The target is a Cupin 2 conserved barrel domain protein from Eubacteriales.

Target sequence: MSIDKWTKVNNELIGENADMFIISSENITVSKFEFRETIDLSTHSHKNEQTTIVVEGEMTIKFGTIEKKMSAGDACIIPANVPHCAKISKVPFKSYDIFHPIREDFTNKIGK

Starting nanobody, numbered sequentially along the chain: EVQLVESGGGLVQAGGSLRLSCVASGIGSSLDYMAWYRQPPGNERDWVATIYDDDPYYADSVKGRFTVSRDNAKNTLYLQMNSLEPEDTATYYCWDARNHIWGQGTLVTVSS

Here is the predicted structure of the unmutated complex.
Amino acid sequence: MSIDKWTKVNNELIGENADMFIISSENITVSKFEFRETIDLSTHSHKNEQTTIVVEGEMTIKFGTIEKKMSAGDACIIPANVPHCAKISKVPFKSYDIFHPIREDFTNKIGK
Amino acid sequence: EVQLVESGGGLVQAGGSLRLSCVASGIGSSLDYMAWYRQPPGNERDWVATIYDDDPYYADSVKGRFTVSRDNAKNTLYLQMNSLEPEDTATYYCWDARNHIWGQGTLVTVSS
Repeated sequence: MSIDKWTKVNNELIGENADMFIISSENITVSKFEFRETIDLSTHSHKNEQTTIVVEGEMTIKFGTIEKKMSAGDACIIPANVPHCAKISKVPFKSYDIFHPIREDFTNKIGK
Repeated sequence: EVQLVESGGGLVQAGGSLRLSCVASGIGSSLDYMAWYRQPPGNERDWVATIYDDDPYYADSVKGRFTVSRDNAKNTLYLQMNSLEPEDTATYYCWDARNHIWGQGTLVTVSS
């Protein structure tokens, strides 16, 4: 089994002081995020269920009445279609987002 | 093994109301992550509403007209549909995200 490679993609939601990388397969997309500055990430939604895993730094994620402050080792499920926002409050911040089904909007950015 | 059975669909005139039920069997857990989807004739399945933990979420097209709720004592998820429009015509499906199962659907037809 070979090692799969991360592909850097642009995402307007994260601004210029962060990097986003993806690996995508038939059923899931994984995004890796690296933030160098604190930022408020605006509310958005997508059909994909999202699991966010924090590796380094801190964020607060909000949806509905749920507000969760997350640091290294913490994970949160964001249900499909649910509007959510986040605040990156401690940097450097690193996380993974896992999506099902695949984020076609992200994969369509490959090579662009 | 978990099974979901929807009921309560039927023919209704525009402006009318229906209450759909989804009875879950074969589980001993709460209905903490459940959703309603609908499939209009000849179209793909669209998200309608989600209940996650105790918070309901709605697609913009149904906000203010539909209410999702649950009764854990009866292992039942409900969808109250008011002010129905012909565009609400679809087969409505219950989805259990924890167990990754769909019900078989119940048909709602809204006539003008």

All structures and binding effects described here are computed predictions, not experimental measurements.

## Mutant 1

Problem: How does Y57W+R98D+H100R, spanning CDR2 and CDR3, compare with the starting nanobody?

Solution: It is predicted to be advantageous and becomes the parent sequence. Binder Y57 rests against target F63, G64 and V82; the larger W57 keeps these neighbors and also reaches P83. H100 has no stable partner, whereas the long, positive R100 forms a salt bridge with target E49. R98 only grazes target I77, and D98 makes no lasting contact. The wider packing and the charge pair may both help, but their contributions cannot be separated.

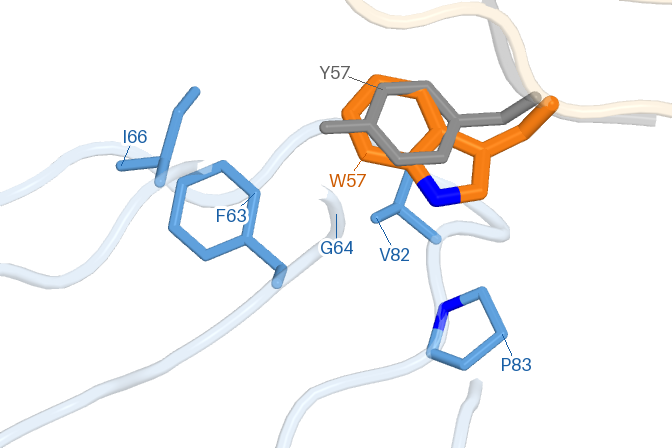
Y57W beside target F63, G64, V82 and P83, with the old side chain gray, the new one orange and target residues blue. Dashes in these pictures mark polar contacts in a single prediction; the description keeps to bonds found in a majority of the models.

## Mutant 2

Problem: What follows from Y52M in CDR2?

Solution: The calculation strongly disfavors it, so the parent sequence stays. Binder Y52 lies against a hydrophobic patch formed by target F63, I66 and P79, while the mutant cannot be placed reliably on the target. Methionine is nonpolar but flexible, which suggests that the patch needs the shape of a broad, rigid ring as well as hydrophobicity.

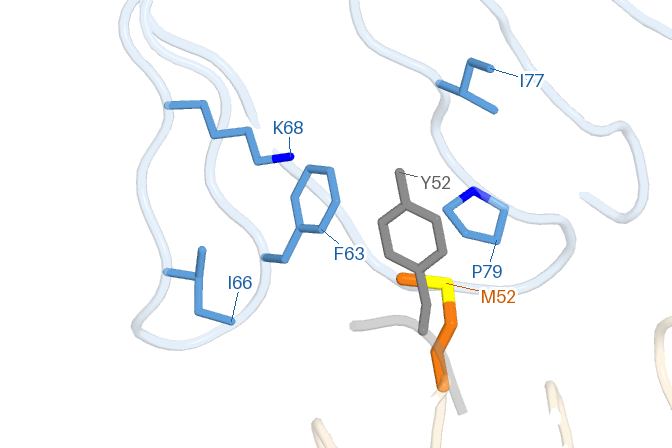
Y52M with target F63, I66 and P79.

## Mutant 3

Problem: What is the effect of Y33L in CDR1 together with T50R in CDR2?

Solution: Y33L+T50R is predicted to be severely damaging and is dropped. Binder Y33 packs against target P79 and hydrogen-bonds to E49 and the backbone of A80, while T50 just brushes P79 and A80. Leucine has neither the ring nor the hydroxyl, and arginine may crowd the space near those residues. Either could explain why no convincing complex emerges.

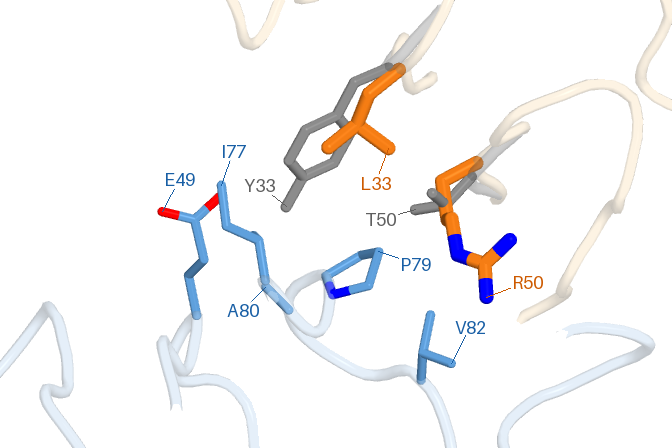
Y33L+T50R overlaid on the parent pose, near target E49, P79 and A80.

## Mutant 4

Problem: How does Y33R+Y52P+R100I, with a mutation in each CDR, fare?

Solution: This mutant is heavily disfavored by the calculation and is not kept. Its position on the target is uncertain. It removes both binder rings that touch target P79, and isoleucine cannot replace the salt bridge from R100 to target E49. Proline may also distort CDR2, leaving several plausible causes.

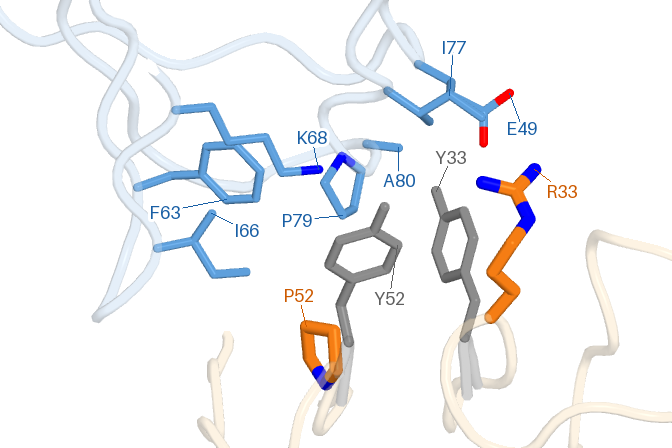
Y33R+Y52P on the parent pose, with target E49, F63, I66 and P79.

## Mutant 5

Problem: What does Y33F+P56T+W57M do to predicted binding?

Solution: The combination is predicted to be very damaging, with no dependable binding mode, and is set aside. Binder F33 retains a ring but lacks the hydroxyl for bonding to target E49 and A80. M57 gives up the broad surface that W57 lays across the target's V82 and P83. P56 has no regular target contact, so any effect there is probably indirect. No single mutation can be blamed.

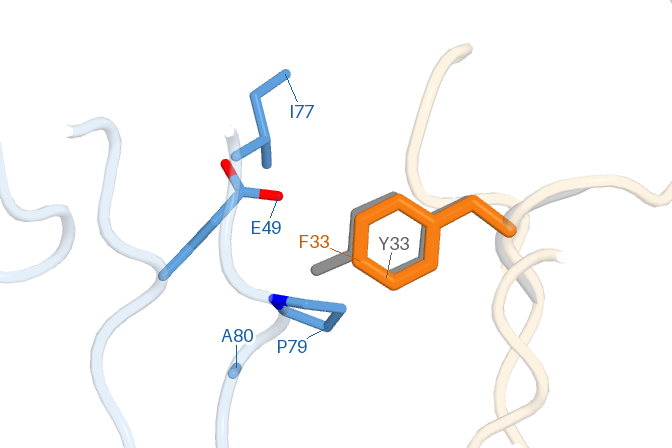
Y33F superimposed on the parent pose, beside target E49, P79 and A80.

## Mutant 6

Problem: What happens with Y52K alone?

Solution: A large loss is predicted, and the parent sequence stands. The model finds no trustworthy placement for the mutant. Lysine puts a flexible, charged chain where the binder's ring covers target F63, I66 and P79. Burying that charge would be costly, and nearby target K68 might repel it, although Y52M shows that losing tyrosine is harmful even without a charge.

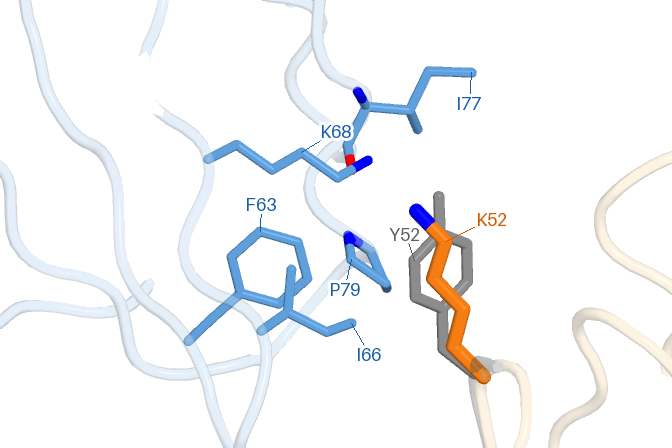
Y52K overlaid on the parent pose, among target F63, I66, K68 and P79.

## Mutant 7

Problem: How does the calculation judge T50L+W57V+R100Y?

Solution: It is strongly disfavored and goes no further. Without a credible complex, the explanation rests on the parent's contacts. Valine is probably too short to span target F63, G64, V82 and P83 as binder W57 does, and Y100 has no positive charge for target E49. L50 also adds bulk beside target P79 and A80.

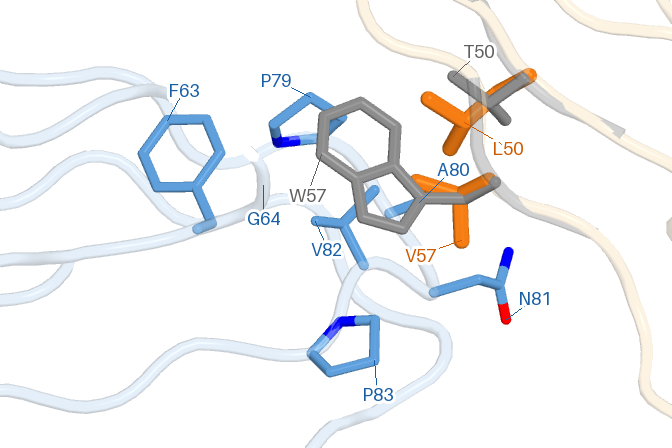
W57V+T50L on the parent pose, near target F63, P79, A80, V82 and P83.

## Mutant 8

Problem: What comes of Y33H+R100Q?

Solution: The pair is predicted to be highly damaging and is discarded. Both binder positions engage target E49 in the parent sequence, and the mutant has no well-defined pose. The replacements can still form hydrogen bonds, but histidine is shorter than tyrosine and glutamine is uncharged. Polarity alone seems insufficient on this side of the site.

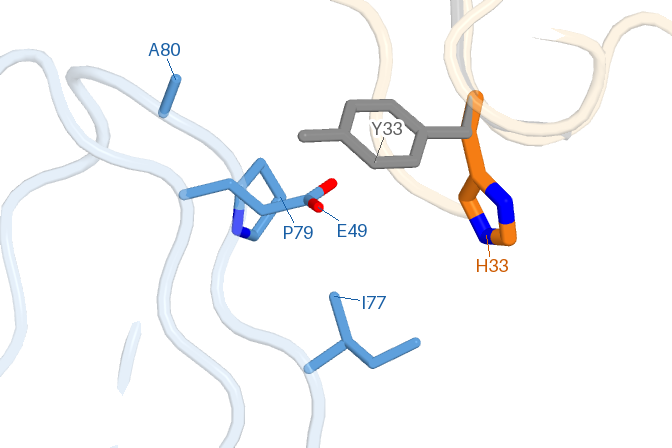
Y33H laid over the parent pose, with target E49, P79 and A80.

## Mutant 9

Problem: Where does Y33G+T50R+Y52I stand relative to the parent sequence?

Solution: It is predicted to fall far behind, so nothing is carried forward. Glycine removes the binder side chain that meets target E49, P79 and A80, and branched I52 is unlike the flat ring against F63 and I66. The model cannot settle on a complex. T50R again appears alongside other mutations, so its own effect remains unknown.

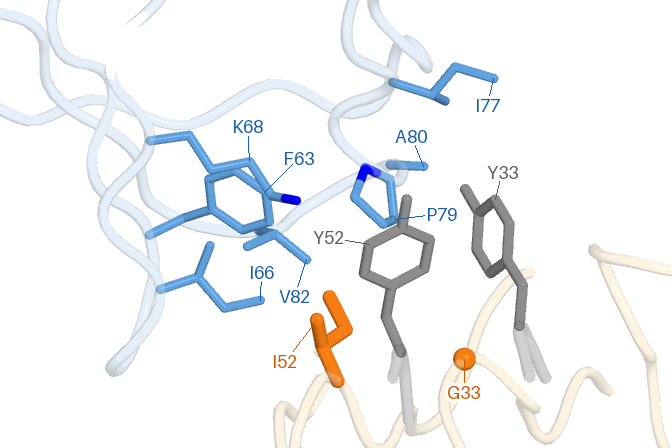
Y52I+Y33G with target F63, I66, P79 and A80.

## Mutant 10

Problem: What is expected of D55G+W57Y+R100H?

Solution: The calculation disfavors it by a wide margin, yielding no reliable pose, and it is not adopted. Binder D55 nestles against target G64 and T65, hydrogen-bonding to the side chain and backbone of T65. Glycine has no side chain to do this. Since Y57 and H100 are compatible with a modelled complex in the starting nanobody, suspicion falls on D55G, though the reversions also give up the P83 contact and the E49 salt bridge.

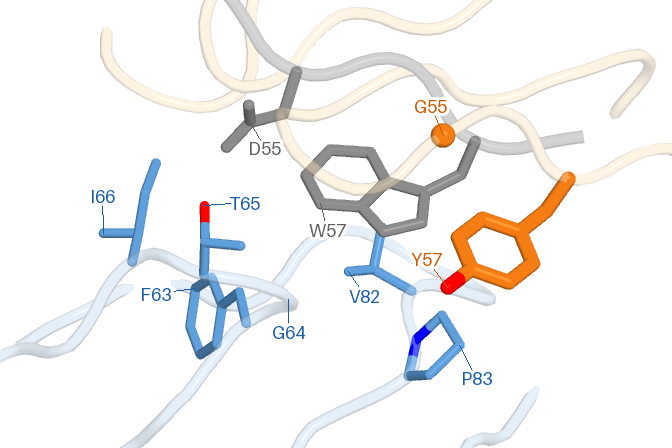
W57Y+D55G beside target F63, G64, T65, V82 and P83.

## Mutant 11

Problem: How does Y33W+P56T perform?

Solution: This mutant is favored by the calculation and becomes the parent sequence. Binder W33 loses the tyrosine's hydrogen bonds to target E49 and A80, but packs against E49, I77 and P79. Those bonds are therefore dispensable in this setting, and the larger ring plausibly compensates by covering more nonpolar surface. T56, like P56, stays out of steady contact, but an effect on loop shape cannot be excluded.

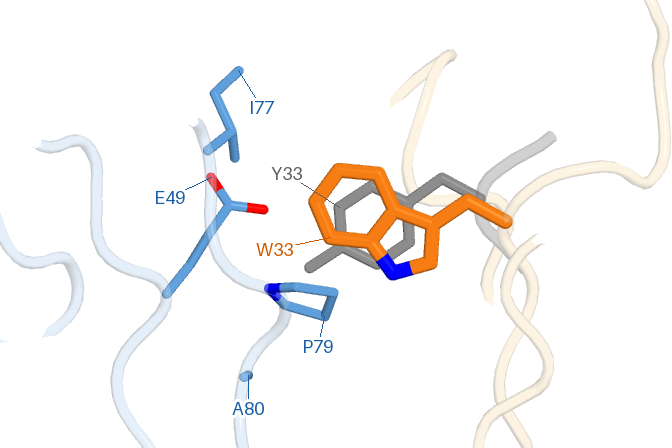
Y33W with target E49, I77, P79 and A80.

## Mutant 12

Problem: What results from Y52F+D53L+D55I, all in CDR2?

Solution: Severe damage is predicted, and the parent sequence is retained. No clear binding arrangement is found. Binder F52 preserves a ring for target F63, I66 and P79, and D53 only skims I66. The most obvious chemical loss is at position 55, where isoleucine cannot hydrogen-bond to target T65, but the other mutations may contribute.

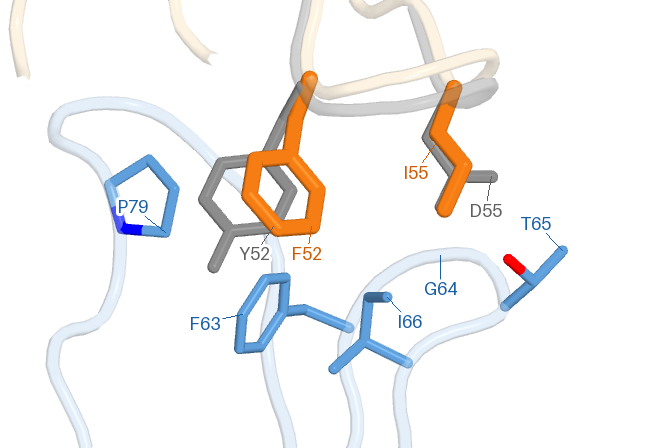
Y52F+D55I overlaid on the parent pose, near target F63, T65, I66 and P79.

## Mutant 13

Problem: What does D55R do on its own?

Solution: D55R is sharply disfavored by the calculation and is left behind. Changing this binder residue alone is enough to make the pose unreliable. The short aspartate accepts hydrogen bonds at target T65, whereas arginine is long, positive and a donor. The G64–T65 loop thus appears to want a compact acceptor.

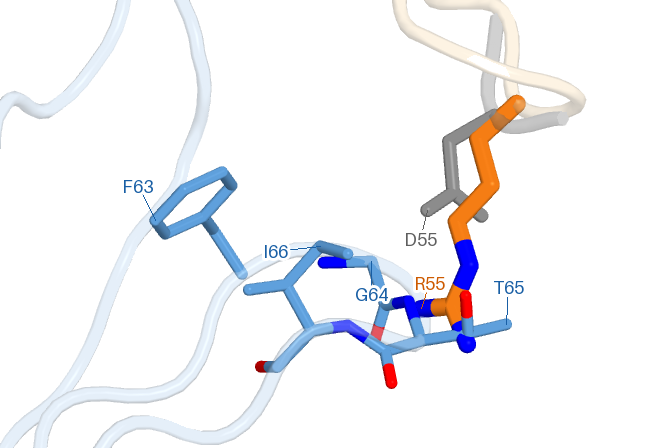
D55R on the parent pose, beside target G64 and T65.

## Mutant 14

Problem: How does Y52T+D55E+W57S compare with the parent sequence?

Solution: It is predicted to be very damaging and is not taken up. Small polar side chains replace both binder rings that meet target F63, probably explaining the lack of a convincing pose. E55 keeps the negative charge but may be too long for target T65, a possibility this mutant cannot test separately.

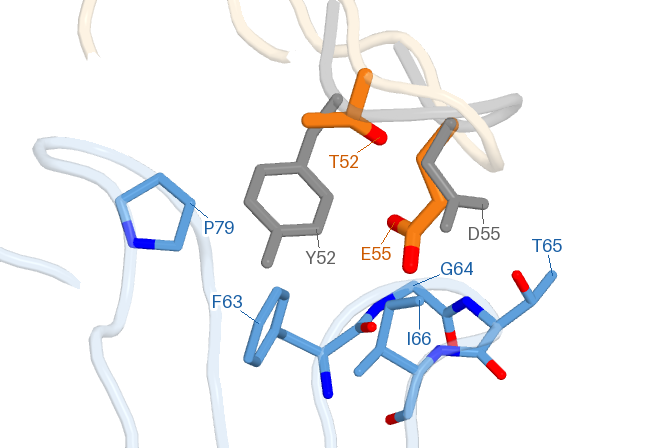
Y52T+D55E superimposed on the parent pose, with target F63, T65, I66 and P79.

## Mutant 15

Problem: What is the outcome of Y52M+W57S?

Solution: The calculation strongly disfavors the pair, leaving the parent sequence unchanged. Binder position 52 loses its ring against target F63, I66 and P79, and serine is likely too small to cover V82 and P83. The complex is again poorly defined. Because Y52M alone does this in an earlier parent, the result says little about W57S.

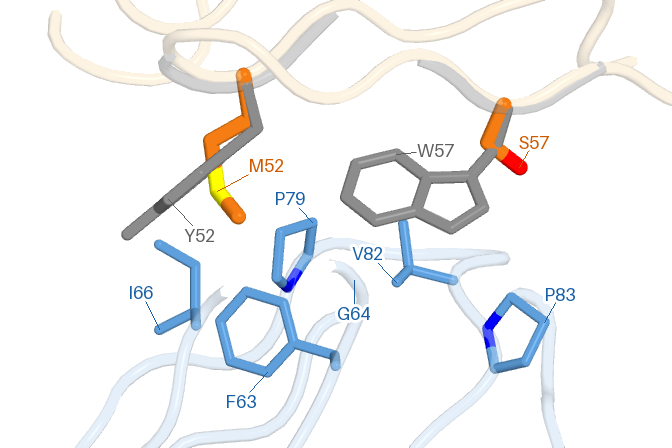
Y52M+W57S laid over the parent pose, near target F63, I66, V82 and P83.

## Mutant 16

Problem: What effect does A97G in CDR3 have?

Solution: A97G is predicted to be advantageous and is kept. Neither alanine nor glycine at this binder position touches the target consistently, so the contacts do not explain the gain. Extra backbone freedom might help CDR3 settle, but that is conjecture.

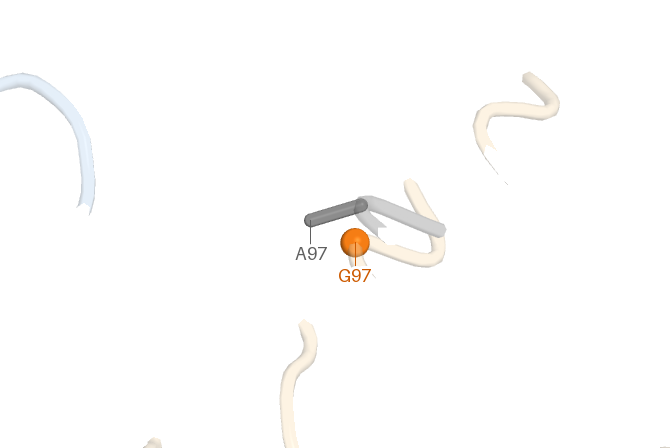
A97G, with no target residue near enough to be drawn.

## The resulting design

The best design carries Y33W+P56T+Y57W+A97G+R98D+H100R. The calculation favors it by a large margin over the starting nanobody, with moderate confidence in its interface.

Final sequence: EVQLVESGGGLVQAGGSLRLSCVASGIGSSLDWMAWYRQPPGNERDWVATIYDDDTWYADSVKGRFTVSRDNAKNTLYLQMNSLEPEDTATYYCWDGDNRIWGQGTLVTVSS

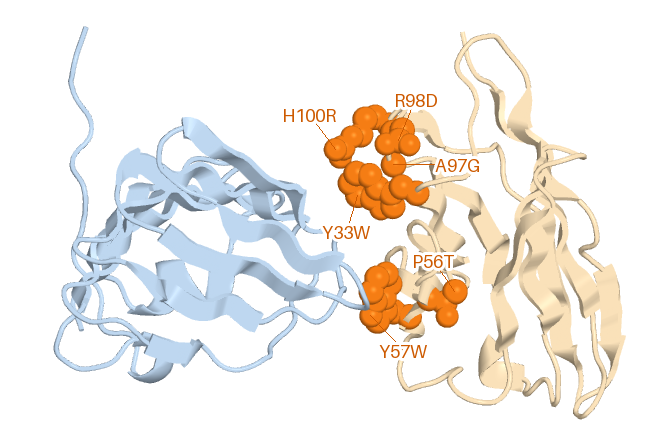
The whole final complex, with the target pale blue, the binder pale orange and side chains that differ from the start as orange spheres.

## What this target wants

The predictions favor broad aromatic side chains over the target's nonpolar strand and loop residues. Binder Y52 covers F63, I66 and P79, W57 spans F63, G64, V82 and P83, and W33 rests on I77 and P79. Framework W47 packs against target N81, though it is never varied. The evidence is firmest for Y52, since each tryptophan gain comes with other mutations.

Polar contacts complete the modelled site: a short acceptor, binder D55, for target T65, and a long positive side chain, binder R100, for target E49. The value of R100 is inferred only from combined mutations.

The predictions argue against methionine or lysine at binder position 52 and arginine at 55. Less directly, they discourage shrinking the rings at 33 and 57, adding bulk at 50, or removing the charge at 100. They also favor G97, for reasons the contacts do not reveal.